Target, a Rap1a immunity protein domain-containing protein from Rhodobacterales (possibly a single domain): MRKFTLLAALSLALTAGTADARKTYSGTEAAALRCAAILSVVPTAASKVGLISQKDVSLFHLMSGLILTKYVSGNERQKANAFKTVTQRYSSQEHVRDFQTKAKTCLRQFPI

Starting nanobody, numbered sequentially along the chain: QVQLQESGGGLVQPGGSLRLSCAASGRTPSDNDMSWFRQAPGKEREFVAVATSGGGSTFYADSVQGRFTVSRDDAKNTVYLQMNSLKPEDTAVYYCAIWTRYGGFPLPKYWGQGTQVTVSA

Predicted complex (target, then binder):
């Protein structure tokens, strides 16, 4: 009885901690998350090499944040963690390719 | 920790004007952007306007471009929305929001309680 209660309490504490810090997304929400990532990281990189203005970078960053606000569930911490994970999952070359092929589709699928 | 207080809403005839204010108190994030959203009955909340930190830039939803002007007074931690040429479709609860960044990723974090704007003949 006490050994069972102790093990259950420890398991619950670990599970609760990891569940609060993490949320996985699928389907439409995963697509929105990917769109927000490419609309943020690619313009940032382009600005560093002088390809777009600071005003344009700011607009893309705002579009990215608006997509996550409107189309992705969860609290701000869950969204920020997922955004970081998606950003780090892909190489710079993959990000650029996806931006070039998907940016218009992203804005059509997730109007803000 | 951060409190937002909106004011200036009310009832106005089409073609009229209103000026909204939102004062922020408490410890505001560095490099915050201050923005306005609105929510009409039965609709999802939508973006209206944003003034970036440091007085750099403003951005507007297409539906309000040319009629609304966002501005800020950083000394008072206050954002304003001047609404001109008001239309019935502008009827909504207007919310002030402050953005913050999470590792370079911006999100609206702090929200006001909203102020009602009603445009009716």
């Amino acid at each position: 009885m006490r050994k069972f209660t102790l093990l259950a309490a420890l398991s619950l504490a670990l599970t609760a901690g990891t569940a609060d810090a993490r949320k996985t997304y699928s389907g439409t929400e995963a697509a929105a998350l990917r769109c927000a990532a490419i609309l943020s990281v690619v313009p940032t990189a382009a600005s560093k090499v002088g390809l777009i203005s600071q005003k344009d970078v700011s607009l893309f960053h705002l579009m990215s944040g608006l997509i996550l606000t409107k189309y992705v569930s969860g609290n701000e911490r869950q969204k920020a963690n997922a955004f970081k994970t998606v950003t780090q999952r892909y190489s710079s070359q993959e990000h650029v390719r996806d931006f070039q092929t998907k940016a218009k589709t992203c804005l059509r699928q997730f109007p803000i | 920790q951060v409190q937002l207080q909106e004011s200036g809403g009310g009832l106005v005839q089409p073609g009229g004007s209103l000026r909204l204010s939102c004062a922020a108190s408490g410890r505001t994030p560095s490099d915050n952007d201050m923005s306005w959203f609105r929510q009409a009955p039965g609709k999802e909340r939508e973006f209206v306007a944003v003034a970036t930190s440091g007085g750099g830039s403003t951005f507007y939803a297409d539906s309000v471009q040319g009629r609304f002007t966002v501005s800020r007074d950083d000394a008072k931690n206050t954002v304003y929305l001047q609404m001109n040429s008001l239309k019935p479709e502008d009827t909504a609860v207007y919310y002030c929001a402050i953005w913050t960044r999470y590792g370079g990723f911006p999100l609206p974090k702090y929200w006001g309680q909203g102020t009602q704007v009603t445009v009716s003949a």

The site is a helical surface of the target. The nanobody's framework and CDR2 meet a nonpolar patch around target Leu59, Leu62 and Leu66, while CDR3 reaches across to target His61, Leu68, Glu76 and Phe83. All structures and affinity changes here are predictions, with no measurements behind them. Each round alters the incumbent, the best design so far, and is compared with it.

## Round 1: V50E

The binder's Val50, in CDR2, rests against target Leu62. With glutamate there, predicted affinity decreases sharply, and the substitution is dropped. The variant cannot be placed reliably on the target, probably because a carboxylate pressed against leucine gives up water without finding a polar partner.

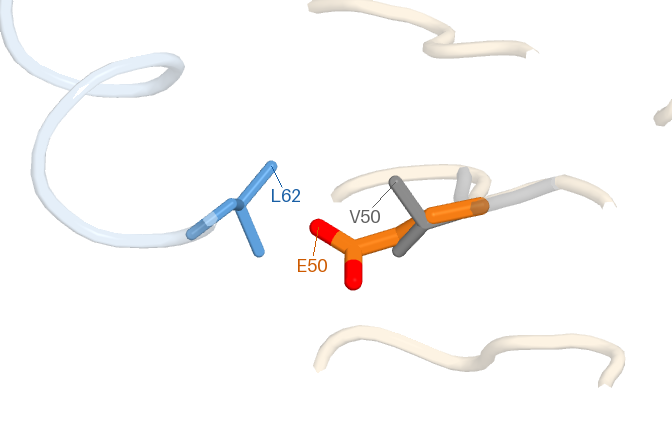
V50E near target Leu62, overlaid on the incumbent's pose, with the old side chain gray, the new one orange and the target blue. In every panel, a dashed line is a polar contact in that particular model; the text follows the consensus of the predictions, so the two can differ.

## Round 2: L107S

In CDR3, the binder's Leu107 lies against target Gly65, Leu68 and Glu76. Computed binding goes down with serine, so leucine stays. Ser107 hydrogen-bonds to Glu76 but no longer reaches Gly65 or Leu68. An exposed hydrogen bond apparently does not repay the lost nonpolar contact.

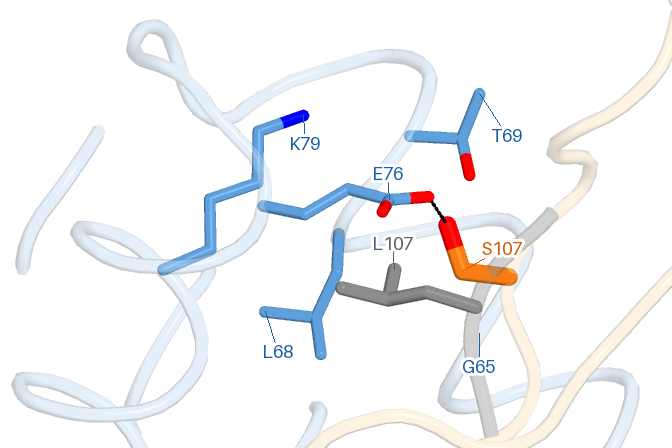
L107S among target Gly65, Leu68 and Glu76.

## Round 3: R101P+L107R

The binder's Arg101 hydrogen-bonds to target His61, and Leu107 touches target Gly65, Leu68 and Glu76. Predicted affinity is essentially unchanged, and the incumbent stands. Pro101 has no lasting contact with the target, while Arg107 forms a salt bridge with Glu76. Gains and losses may cancel, but the two effects cannot be separated.

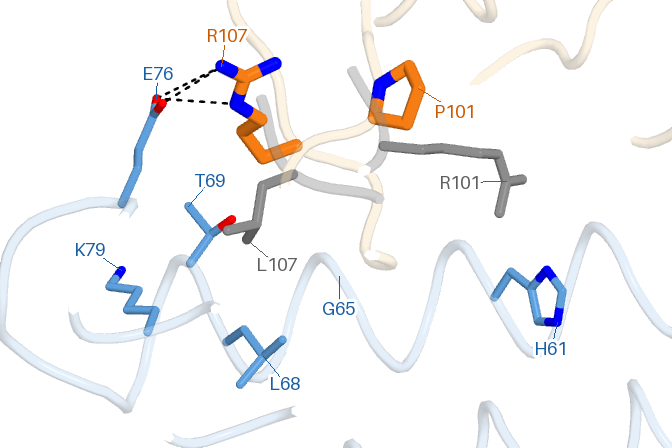
R101P+L107R with target His61, Leu68 and Glu76.

## Round 4: F59D

The binder's Phe59, in CDR2, covers target Ser58, Leu59 and Leu62. Aspartate is expected to reduce affinity greatly and is not kept. No dependable binding arrangement emerges. The likely cause is that a short, charged side chain cannot shield the leucines as an aromatic ring does.

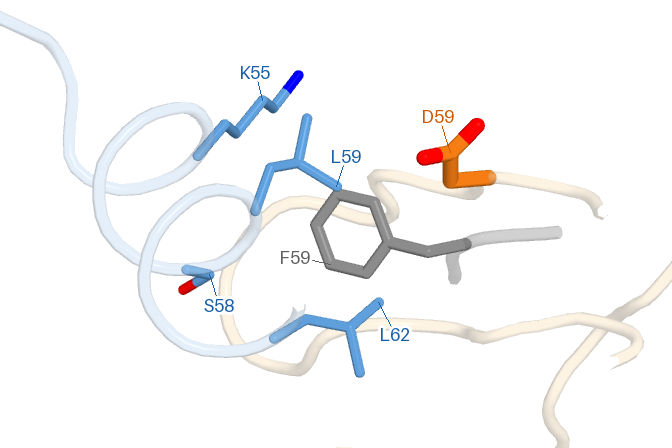
F59D beside target Ser58, Leu59 and Leu62.

## Round 5: P108A

The binder's Pro108, in CDR3, only grazes target Thr69 and Glu76. With alanine, predicted affinity decreases, so proline remains. Ala108 still brushes Thr69, and binder Lys109 even gains a salt bridge with Glu76. The contacts do not explain the decline; proline's ring may help by restraining the loop backbone.

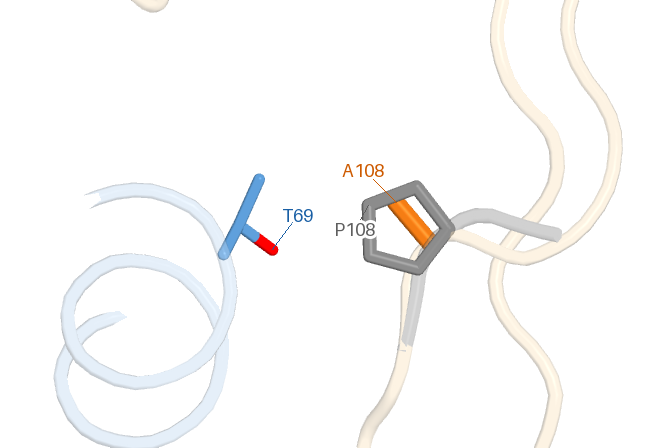
P108A next to target Thr69.

## Round 6: L107E+P108R

This pair replaces the binder's Leu107, which meets target Gly65, Leu68 and Glu76, and Pro108, which skims target Thr69 and Glu76. Computed binding goes down steeply, and both substitutions are discarded. The complex has no trustworthy geometry. Glu107 could be repelled by Glu76, and losing proline could loosen the loop, but neither can be blamed alone.

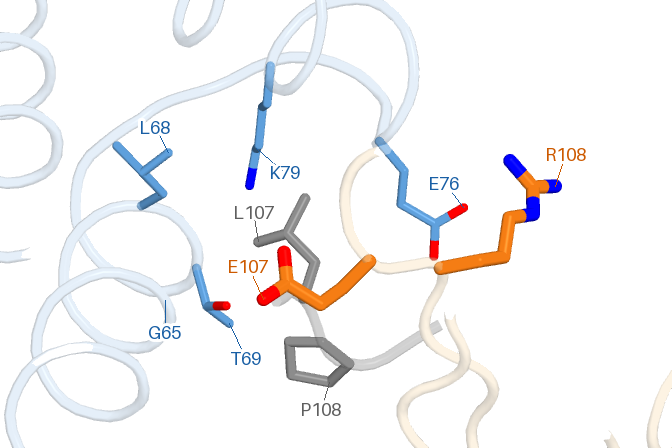
L107E+P108R overlaid on the incumbent's pose, near target Leu68, Thr69 and Glu76.

## Round 7: W99T+P108I

The binder's Trp99, in CDR3, spans target Leu62, Gly65 and Leu66, while Pro108 lightly meets target Thr69 and Glu76. The pair is expected to reduce affinity severely, leaving the incumbent in place. The variant's position on the target is uncertain. Threonine is probably too small to replace the indole, although the loss of proline may also contribute.

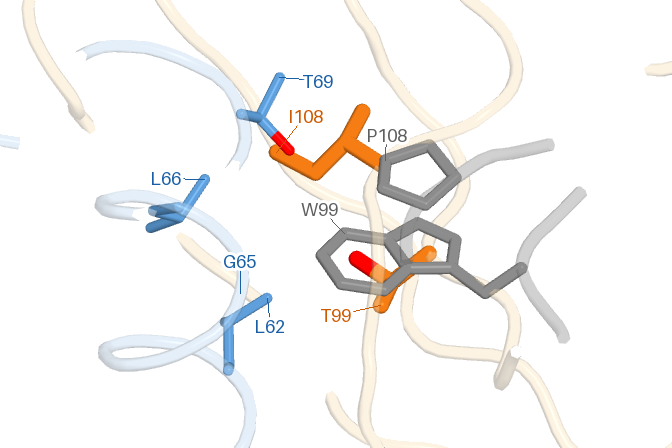
W99T+P108I with target Leu62, Gly65, Leu66 and Thr69.

## Round 8: T100V

The binder's Thr100, in CDR3, has no persistent target contact. Predicted affinity increases with valine, and this variant becomes the incumbent. Val100 also stays clear of the target, but the backbone of binder Gly104 now hydrogen-bonds to target Ser40, and binder Pro106 reaches target Leu62 as Phe59 leaves it. Exchanging a hydroxyl for a methyl may act indirectly, by changing how the loop settles.

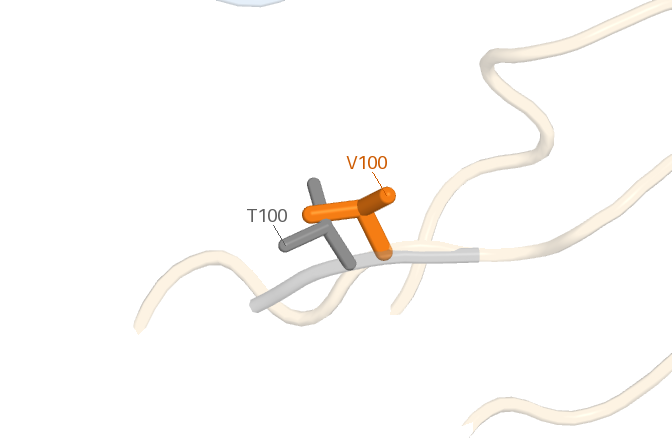
T100V, with no target residue near enough to draw.

## Round 9: F59Y+P108N

In the incumbent, binder Phe59 contacts target Leu66, and Pro108 sits at the fringe of target Thr69 and Glu76. Computed binding goes down dramatically, so neither substitution is retained. No credible docked structure results. Tyrosine's hydroxyl may suit the leucine patch poorly, or asparagine may fail to brace the loop; this round cannot tell which.

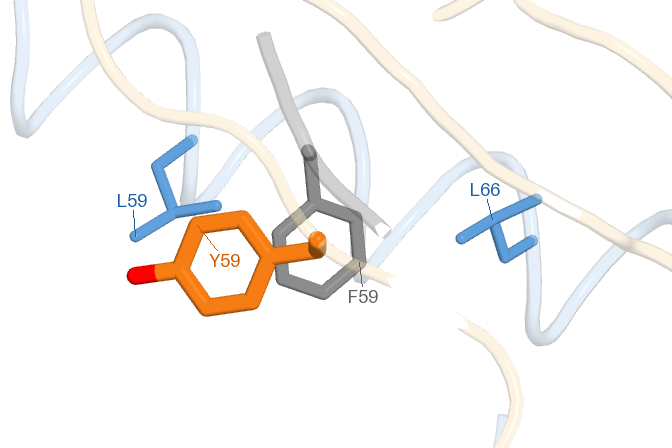
F59Y, from the F59Y+P108N pair, near target Leu59 and Leu66.

## Round 10: L107Y

The binder's Leu107 still nestles against target Gly65, Leu68 and Glu76. Tyrosine is expected to reduce affinity and is set aside. Tyr107 keeps only the Glu76 contact, and the hydrogen bond from binder Gly104 to target Ser40 disappears. Together with the serine result, this suggests that fit matters here more than bulk.

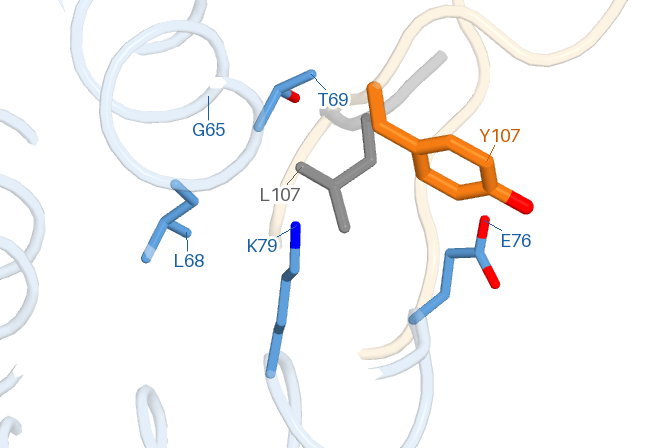
L107Y among target Gly65, Leu68 and Glu76.

## Round 11: D31N

The binder's Asp31, in CDR1, makes no sustained contact with the target. Asparagine leaves predicted affinity about level and is not adopted. Asn31 is equally uninvolved, so the charge at this position seems to matter little.

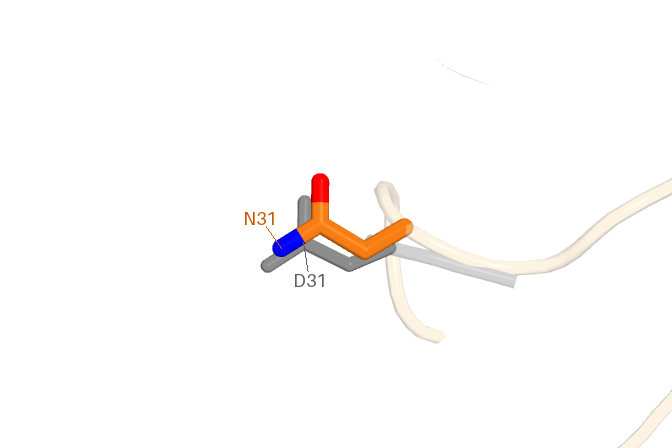
D31N, with no target residue within drawing range.

## Round 12: P108A

Alanine again replaces the binder's Pro108, which skims target Thr69 and Glu76, this time with Val100 present. Predicted affinity decreases, and proline is retained. Ala108 has no stable target contact, the binder shifts, and its Pro106 loses target His61 and Leu62. These effects along the loop support a structural role for Pro108.

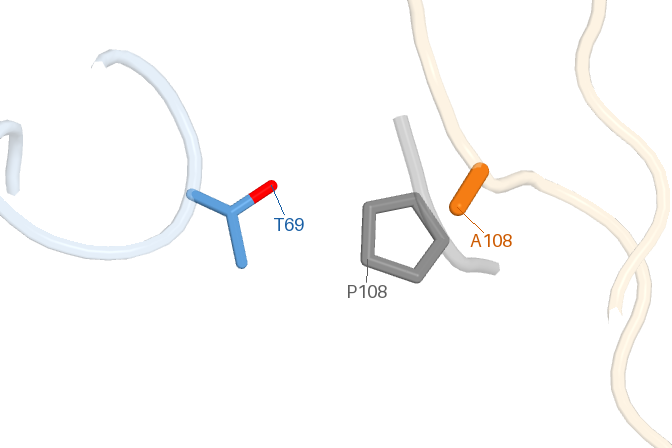
P108A near target Thr69.

## Round 13: Y102R+P106A

In CDR3, binder Tyr102 leans on target Glu76, and Pro106 on target His61 and Leu62. The pair is expected to enhance affinity and joins Val100 in the incumbent. Arg102 forms a salt bridge with Glu76, and Ala106 makes a backbone-to-backbone hydrogen bond with His61, while binder Arg101 loses its bond to that histidine. Charge pairing may help, as may the backbone NH that alanine has and proline lacks, but neither is tested alone.

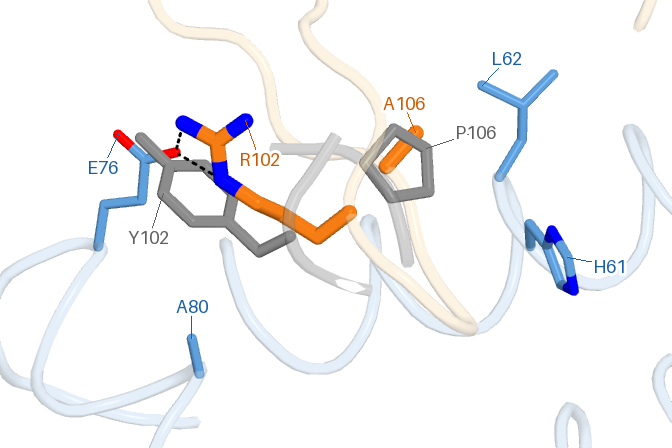
Y102R+P106A with target His61, Leu62, Glu76 and Ala80.

## Round 14: G103D

The binder's Gly103, in CDR3, just brushes target Phe83. Computed binding goes up with aspartate, which is carried forward. Asp103 forms a salt bridge with target Lys48, and the binder shifts: its Phe59 trades target Leu66 and Ile112 for Lys55 and Ser58, and its Phe47 gains target Leu62. Unlike the acids tried at 50 and 59, this one finds a positive partner, which probably contributes along with the repositioning.

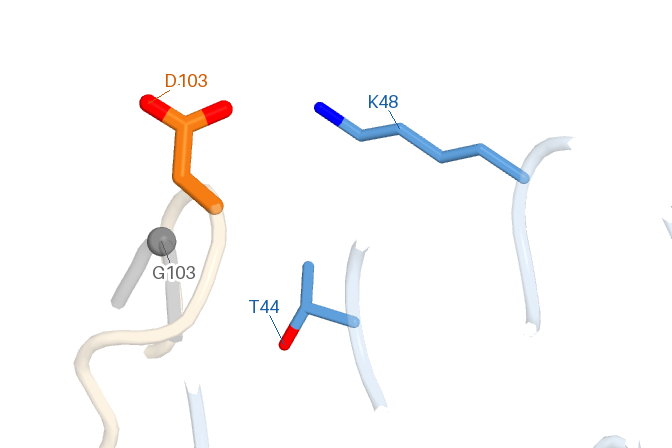
G103D beside target Thr44 and Lys48.

## Round 15: R102K

The binder's Arg102 is salt-bridged to target Glu76. Predicted affinity holds roughly steady with lysine, and arginine stays. Lys102 has no consistent target contact, so the bridge itself appears dispensable. A positive charge nearby may suffice, or the gain in round 13 may owe more to Ala106.

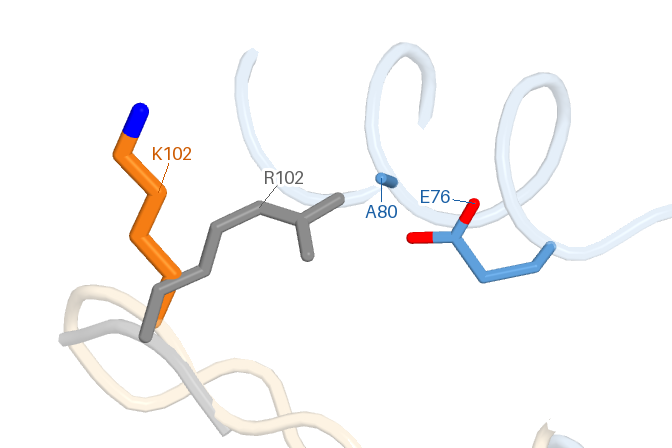
R102K near target Glu76 and Ala80.

## Round 16: F105T

The binder's Phe105, in CDR3, sits among target Leu68, Glu76, Lys79, Ala80 and Phe83. With threonine, predicted affinity decreases drastically, and the incumbent is kept. No convincing complex is obtained. A small polar side chain likely leaves this pocket unfilled, depriving the loop of an anchor.

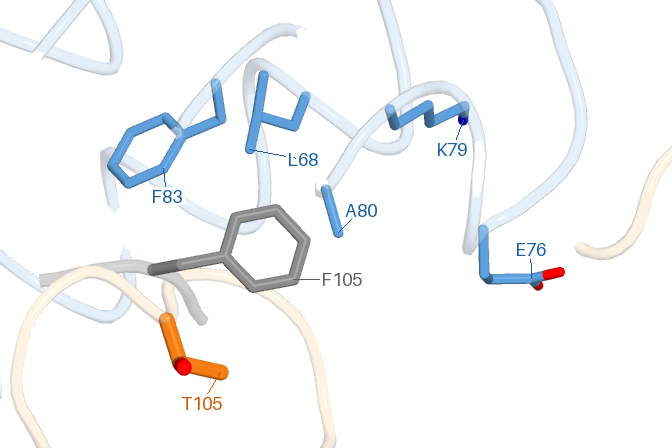
F105T among target Leu68, Glu76, Lys79, Ala80 and Phe83.

## The resulting design and its site

The best design overall carries T100V+Y102R+G103D+P106A: QVQLQESGGGLVQPGGSLRLSCAASGRTPSDNDMSWFRQAPGKEREFVAVATSGGGSTFYADSVQGRFTVSRDDAKNTVYLQMNSLKPEDTAVYYCAIWVRRDGFALPKYWGQGTQVTVSA

Its predicted affinity is far higher than that of the starting nanobody, and its interface is modelled with confidence.

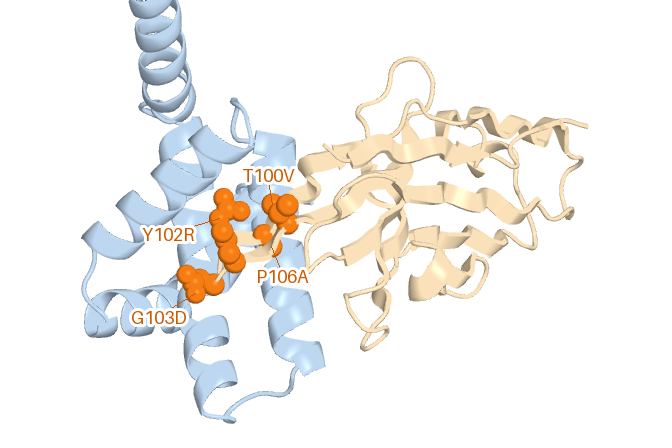
The whole final complex, with the target pale blue, the binder pale orange and the side chains that differ from the start as orange spheres.

The predictions favor nonpolar cover for the target's leucine patch. Binder Phe37, Phe47, Val50, Phe59 and Trp99 supply it around target Leu59, Leu62 and Leu66, though the two framework residues are never varied and Trp99 is changed only in a pair. Near target Leu68, they favor a large hydrophobic side chain such as Phe105 and a snug aliphatic one such as Leu107.

Within CDR3, they favor valine at 100 and proline at 108, probably for loop shape, and Gly104 lends its backbone to target Ser40. Charges appear useful where they have partners, most clearly binder Asp103 opposite target Lys48. Arg102 and Lys109 pair with target Glu76, although lysine serves about as well at 102. Ala106, favored together with Arg102, joins Arg101 at target His61.

The changes to avoid, by these predictions, are acids at 50 or 59, a small polar residue at 105, serine or tyrosine at 107, and the loss of proline at 108.